Client: The site on my target, a RidA family protein from Pseudomonadota, has a loop aspartate right beside a hydrophobic patch, and my binder is a nanobody.

The target sequence is: MIIRTNPDVGYLGADIFDAFAFRQSVKAGDTYYYAGVAPLKGTLDSLELVGKDDMTAQFNYILDVIDACLKADGLDRSKLATWTFYTTDIKAFMEVMPGILGPWVGEHRPSSTTVEVRAFVHPDQLLEITATAVAA

The starting nanobody is: EVQLVESGGGLVQAGGSLGLSCSASGLPIRYSSSGWYRQAPGKQREFVARITTSGETNYADTVKGRFTISRDNAKNTVYLQMNSLKPEDTAVYYCSSKFLGFYRYWGQGTLVTVSS

Modelled complex:
């Protein structure tokens, strides 16, 4: 059975999920697939970027959303199996990532991919993270 | 590509009424905040009316009670009904649509002239 939810964690409004035809959390068996988290919040009429020109602010916001989504599903960071980091500025990201990510994940290290991309939906967006968790 | 095309402008006597239309293509207005702005000769473009994705409306004080914004999502069209027109309403009226709060689009404008 596949269970699809949008955890109420102060991220995106229901109209965004409906307009772009996705759900934030998709559970299949013991595996939870999380849609990519952008440094955005609000509804179609109020959508705003968090942390303009600030990679650290965007990164911390995205991590907060991921953490809240995990908690809403009854999980924690130790259940993250893999994640992918997409950035428009890989040098800037790699400069801030170790100091933030290490303390955040602790000893429970997911597998990881980090790549540079041309753009995201918001012109000032610098980072987006997809994640997959396993409950078992 | 996104295109907004205004129509319905023209010459009207003071006290009269006129309806403007804005036909959108390449952008579903259902997911956008849409509005009307106007620019009189020698003046800056000014806000007239806005309708949000949820249907909430806002008006400039100078037109409140006389103008009504509406939309038809199936026709992908935004409307501005202008009643009790005054010579001061003479301007080029521009349709605008704002997608996701940060992509803003403009039409080419339609001239409304209100004669006394």
């Amino acid at each position: 059975m596949i269970i699809r939810t949008n955890p109420d964690v102060g991220y995106l409004g229901a109209d965004i999920f409906d307009a772009f035809a996705f759900r934030q959390s998709v559970k299949a068996g013991d595996t939870y697939y999380y849609a990519g988290v952008a440094p955005l919040k609000g509804t179609l009429d109020s959508l705003e970027l968090v942390g303009k020109d600030d990679m650290t602010a965007q990164f911390n916001y995205i991590l907060d959303v991921i953490d809240a989504c995990l908690k809403a599903d009854g999980l924690d960071r130790s259940k993250l199996a893999t994640w992918t980091f997409y950035t428009t500025d890989i040098k800037a990201f790699m400069e801030v990532m170790p100091g933030i990510l290490g303390p955040w994940v602790g000893e429970h290290r997911p597998s990881s991919t980090t790549v540079e991309v041309r753009a995201f939906v918001h012109p000032d967006q610098l980072l987006e993270i997809t994640a997959t968790a396993v409950a078992a | 590509e996104v295109q907004l095309v205004e129509s319905g402008g023209g010459l009207v006597q003071a006290g009269g009424s006129l309806g403007l239309s804005c036909s959108a293509s390449g952008l579903p207005i259902r997911y956008s905040s849409s509005g009307w702005y106007r620019q009189a000769p020698g003046k800056q473009r000014e806000f007239v009316a806005r309708i949000t994705t949820s249907g909430e409306t806002n008006y400039a004080d100078t037109v409140k009670g006389r103008f009504t914004i509406s939309r038809d999502n199936a026709k992908n069209t935004v409307y501005l009904q202008m009643n009790s027109l005054k010579p001061e309403d003479t301007a080029v009226y521009y349709c605008s649509s704002k997608f996701l709060g940060f992509y803003r689009y403009w039409g080419q404008g339609t001239l409304v002239t209100v004669s006394s």

How do they meet?

Consultant: Every structure and outcome here is a computed prediction, and none is an experimental finding. Numbering is sequential along each chain, with no antibody scheme. The aspartate is target D45, which touches binder T52 and hydrogen-bonds with T53, both in CDR2. In CDR1, Y31 lies against target A19 and L44. In CDR3, F99 and L100 cover target F20, F102 meets target L47, V121, H122 and P123, and Y103 hydrogen-bonds to the V121 backbone.

Client: What does G101N in CDR3 do?

Consultant: It is predicted to be advantageous, and this design becomes the parent, the best so far, on which further substitutions are made. The glycine only grazes target L44. Asparagine lies along target D45, S46 and L47 and hydrogen-bonds to the L47 backbone. Its small amide probably helps by filling a gap and giving that backbone a polar partner.

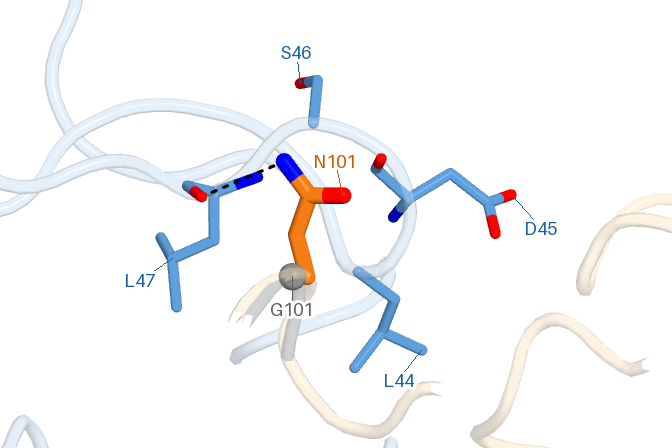
G101N beside target L44, D45, S46 and L47, with the old side chain gray, the new one orange and target residues blue. Throughout, dashed lines are the polar contacts of just the one model drawn; a bond that most other predictions lack is treated as absent in the text.

Client: What about Y31I, T52A, N101R and F102W, across all three CDRs?

Consultant: That design ranks worse, so the parent stays. I31 keeps the tyrosine's partners, but A52 nearly loses target D45. R101 hydrogen-bonds to the target backbone at D45 and S46 instead of L47, while W102 adds target L40 and a bond to the V121 backbone. Binder L100 and Y103 lose their packing against target L47 and P123, respectively. With gains and losses so mixed, no single substitution can be blamed.

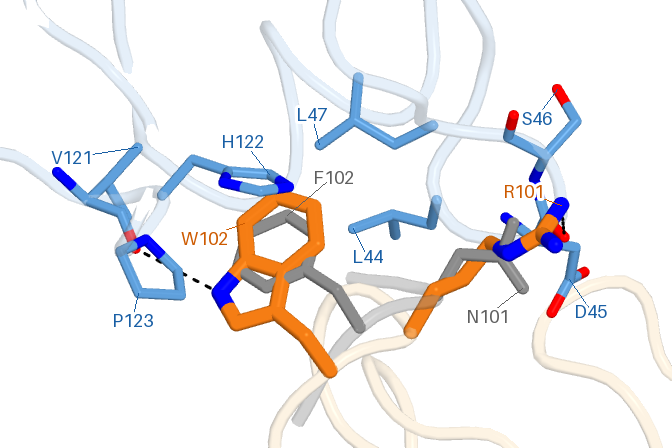
F102W and N101R with target L44 to L47 and V121 to P123.

Client: And Y31D in CDR1 with T53S in CDR2?

Consultant: The pair is predicted to be damaging and is dropped. D31 still touches target A19 and L44, but places a charge against nonpolar side chains. S53 keeps the hydrogen bonds to target D45 yet, lacking threonine's methyl group, no longer packs against it. Binder Y103 also loses target P123. Either substitution could account for the cost.

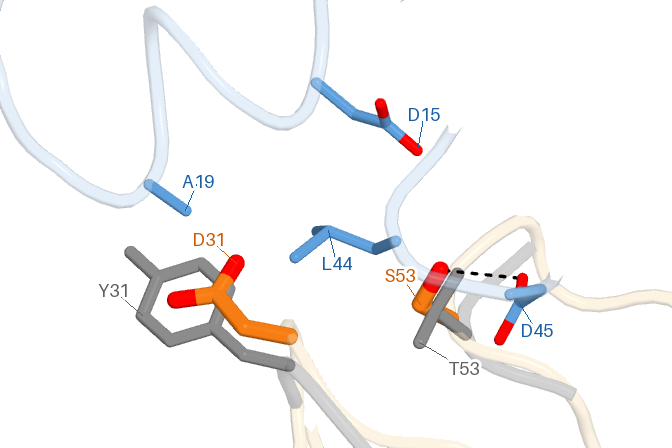
T53S and Y31D with target D15, A19, L44 and D45.

Client: Suppose CDR1 takes R30K and S32A, and CDR3 takes N101G and R104E?

Consultant: This ranks worse than the parent. Binder positions 30, 32 and 104 have no stable contact with the target before or after. Returning to glycine gives up the packing along target D45 to L47 and the backbone hydrogen bond, and binder Y103 loses target P123. The reversal is the likeliest cause, though the other substitutions may act indirectly.

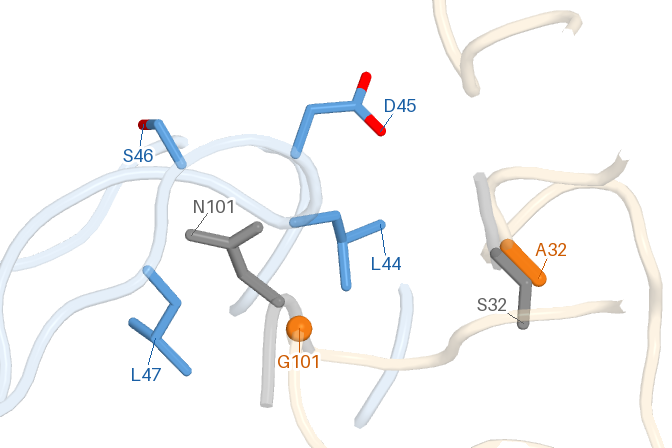
N101G and S32A with target L44 to L47.

Client: How does Y31V fare alone?

Consultant: It is predicted to be tolerated, ranking about level, so the parent keeps tyrosine. Valine reaches the same target residues, A19 and L44. A small hydrophobic side chain appears to serve this spot as well as an aromatic ring.

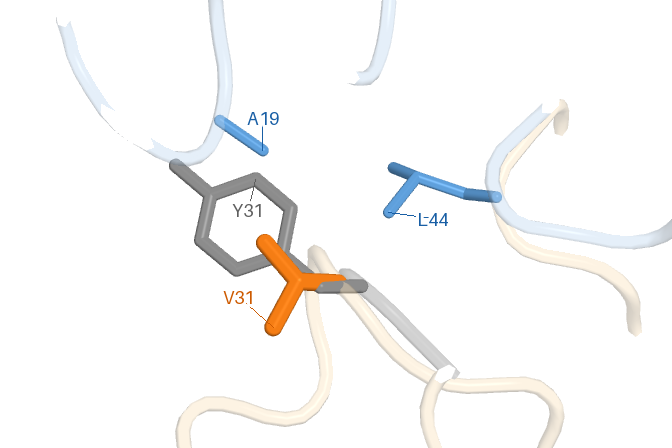
Y31V with target A19 and L44.

Client: What happens with Y31M, S54Y, N101I and Y103I, spread over the three CDRs?

Consultant: The design ranks far worse and is set aside. It has no reliable predicted placement on the target, so I cannot describe new contacts. Isoleucine side chains cannot make the hydrogen bonds that N101 and Y103 offer to the target backbone at L47 and V121. That may matter, but it cannot be separated from the changes at 31 and 54.

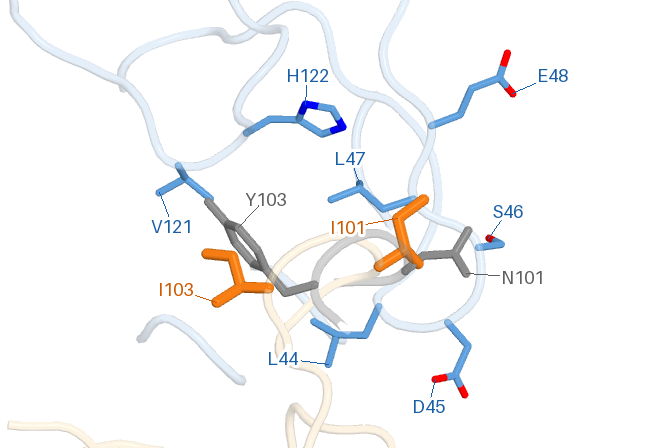
N101I and Y103I with target L44 to E48, V121 and H122.

Client: And L100M with F102Y, both in CDR3?

Consultant: Together they are predicted to be damaging, and neither is kept. M100 retains target F20 and L47 and adds V121, while binder N101 gains a backbone-to-backbone hydrogen bond with target L44. However, Y102 loses target L47 and V121, keeping only H122 and P123, and binder Y103 loses P123. Perhaps the added hydroxyl suits this hydrophobic patch poorly, although the methionine may contribute.

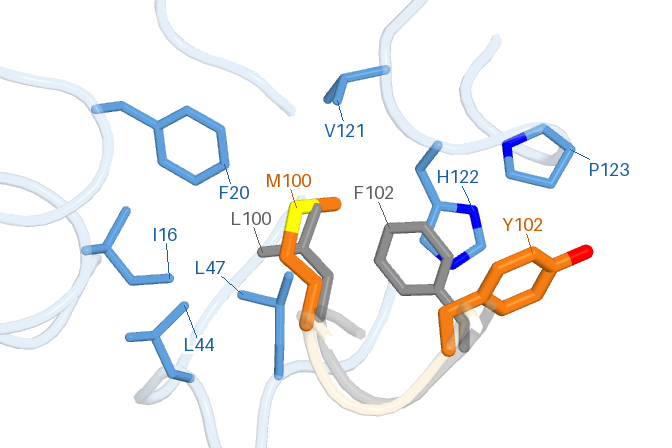
L100M and F102Y with target F20, L47, V121, H122 and P123.

Client: What about N101I by itself?

Consultant: It ranks far worse, so asparagine stays. The parent's fit along target D45 to L47 gives way to a complex too uncertain to interpret. Isoleucine is nonpolar and branches close to the backbone, so it may crowd the loop while also forfeiting the hydrogen bond to L47. This substitution alone could explain the earlier large drop in the design that contains it.

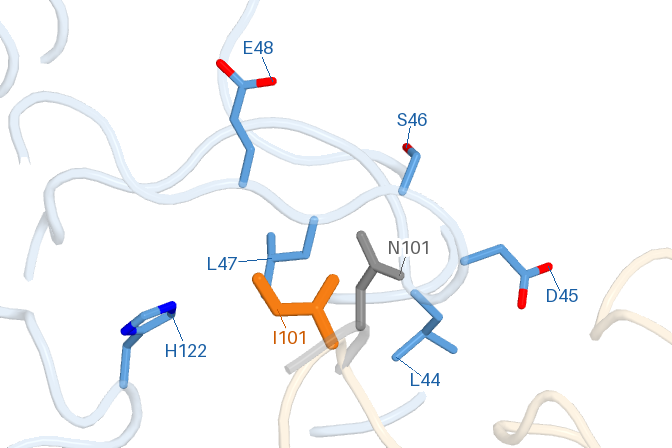
N101I with target L44 to E48 and H122.

Client: How about Y31R in CDR1 and F99L in CDR3?

Consultant: That combination is predicted to be severely damaging and is discarded. R31 keeps target A19 and hydrogen-bonds to its backbone, but loses L44. L99 has no lasting contact where phenylalanine meets target F20, and binder F102 loses target L47. A new hydrogen bond apparently cannot repay so much lost hydrophobic packing, though each substitution's share is unknown.

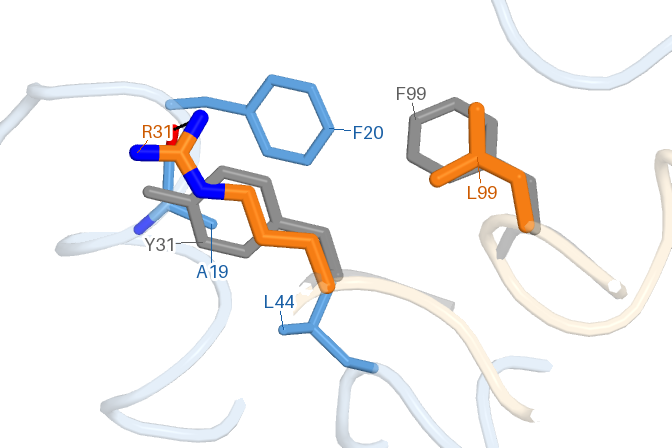
Y31R and F99L with target A19, F20 and L44.

Client: What do T53I in CDR2 and N101V in CDR3 give?

Consultant: A design that ranks far worse, leaving the parent in place. No trustworthy binding arrangement emerges. In the parent, these positions hydrogen-bond to target D45 and the L47 backbone, so two nonpolar replacements plausibly undermine the hold on that loop.

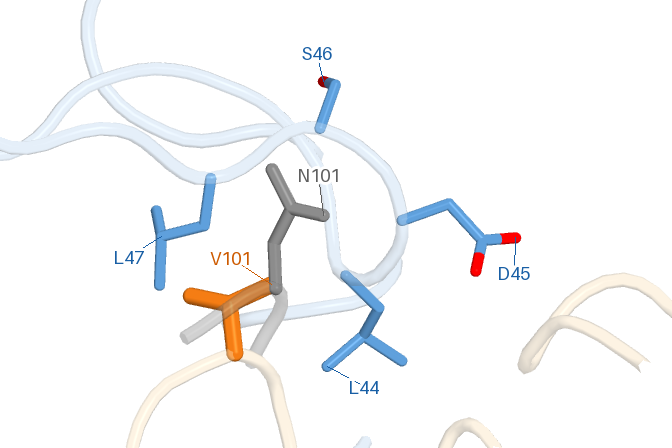
N101V with target L44 to L47.

Client: And Y31V, S32A and S33R in CDR1, with S54K in CDR2?

Consultant: This ranks better, and all four pass into the new parent. S33 hardly reaches target D45, whereas the longer R33 hydrogen-bonds to its backbone. V31 keeps target L44 but loses A19, A32 has no stable contact, and K54 only brushes D45, as the serine does. The new bond and extra positive charge near an aspartate are plausible reasons, but no design isolates them.

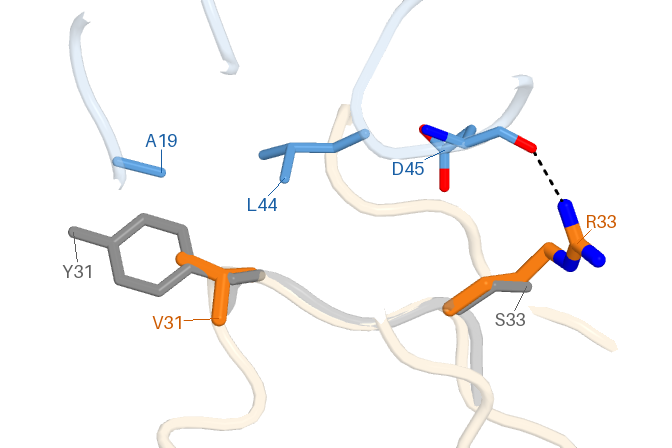
Y31V and S33R with target A19, L44 and D45.

Client: What does V31L do in that CDR1?

Consultant: It is predicted to be tolerated, with no clear change in rank, so valine stays. Leucine touches target A19 where valine touches L44, which looks like an even trade of hydrophobic contacts.

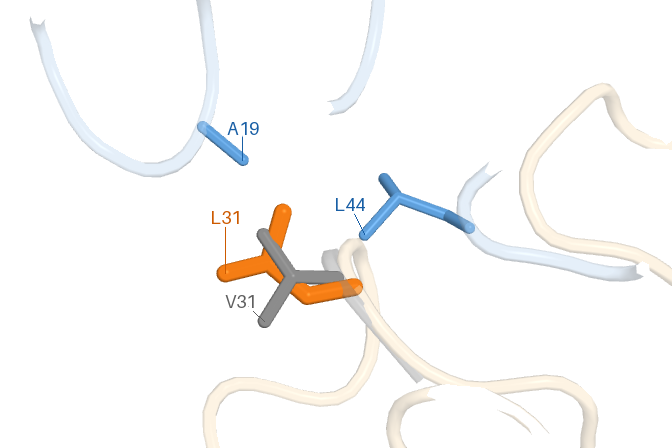
V31L with target A19 and L44.

Client: What about S34M in CDR1 with F102W in CDR3?

Consultant: The pair is predicted to be advantageous and is carried forward. In the parent, F102 touches target V121, H122 and P123. The larger tryptophan also reaches L40 and L47 and hydrogen-bonds to the V121 backbone, as its ring NH allows. Binder K54 gains a salt bridge with target D15, although binder L100 loses target L47 and N101 loses its packing against target D45 and S46.

Position 34 has no stable target contact with either side chain, so tryptophan is the likelier contributor, but an indirect effect of methionine remains possible. F102W also appears in an earlier design that ranks worse, so the accompanying residues seem to matter.

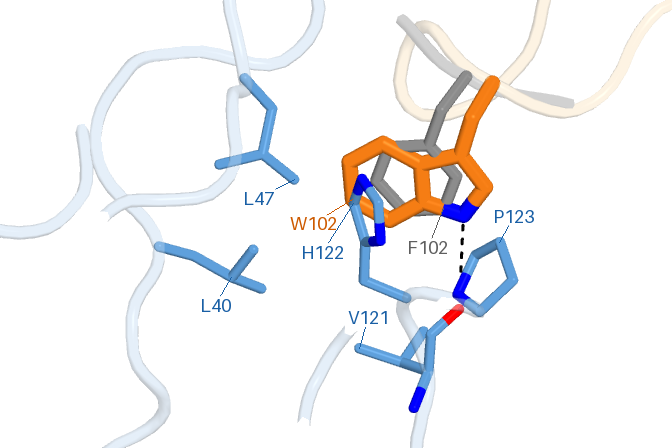
F102W with target L40, L47, V121, H122 and P123.

Client: How does T53Q in CDR2 fare?

Consultant: It ranks far worse, and threonine is retained. Glutamine still rests against target L44 and D45, but the hydrogen bonds to D45 disappear, as does the salt bridge between binder K54 and target D15. Polarity alone seems insufficient, and the short reach of threonine's hydroxyl probably matters.

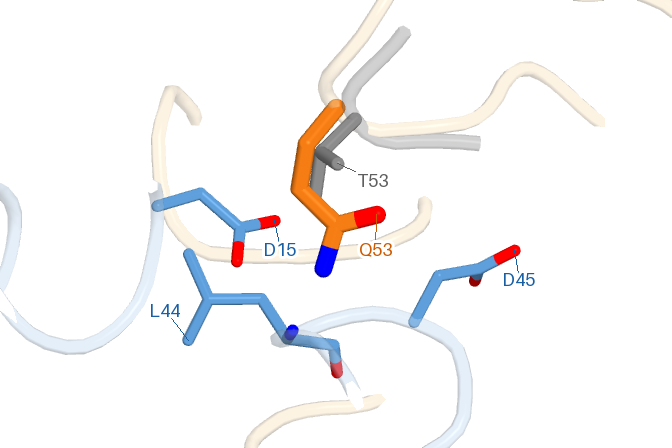
T53Q with target D15, L44 and D45.

Client: And R30T, R33F, K54R and F99T, across the three CDRs?

Consultant: They are predicted to be severely damaging, and the parent stands. The nanobody cannot be placed with confidence, so only the old contacts offer clues. R30 merely skims target A19, but R33 bonds to the target's D45 backbone, K54 pairs with target D15, and F99 covers target F20. Disturbing these together may be too much, even though arginine preserves the charge at 54.

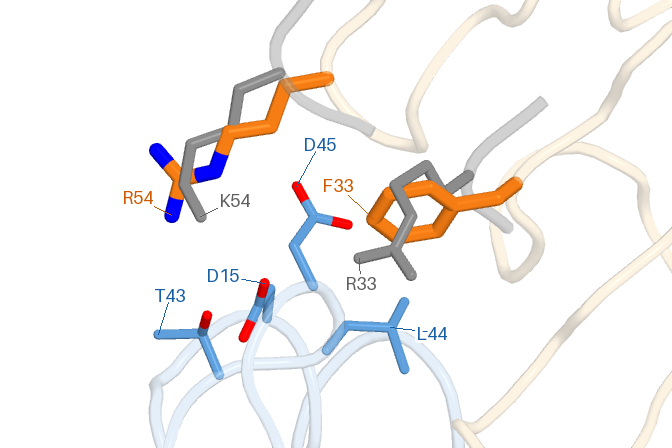
K54R and R33F with target D15, T43, L44 and D45.

Client: Which design is best overall?

Consultant: The one carrying Y31V, S32A, S33R, S34M, S54K, G101N and F102W. It ranks far better than the start, and its interface is predicted with confidence.

Its sequence is: EVQLVESGGGLVQAGGSLGLSCSASGLPIRVARMGWYRQAPGKQREFVARITTKGETNYADTVKGRFTISRDNAKNTVYLQMNSLKPEDTAVYYCSSKFLNWYRYWGQGTLVTVSS

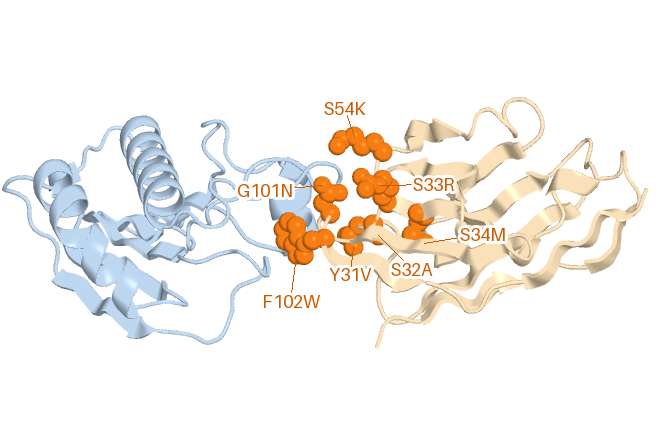
The whole final complex, with the target pale blue, the binder pale orange and side chains that differ from the start as orange spheres.

Client: So what does this target want from a binder?

Consultant: The predictions favor well-placed polar groups along the target loop from D45 to L47: threonine at binder position 53 for D45, and asparagine at 101 for the L47 backbone. Single substitutions support both. Binder R33 near target D45 and K54 near target D15 are favored as part of a group.

The hydrophobic surface appears to suit large nonpolar and aromatic side chains. Binder F99 and L100 cover target F20, W102 spans target L40, L47 and V121 to P123, and both W102 and Y103 hydrogen-bond to the V121 backbone. Binder position 31 is more forgiving, accepting tyrosine, valine or leucine.

The predictions argue most directly against isoleucine at 101 and glutamine at 53. With less certainty, because they appear only in combinations, they also disfavor a charge at 31, isoleucine at 53, valine at 101, tyrosine at 102 and loss of the aromatic ring at 99.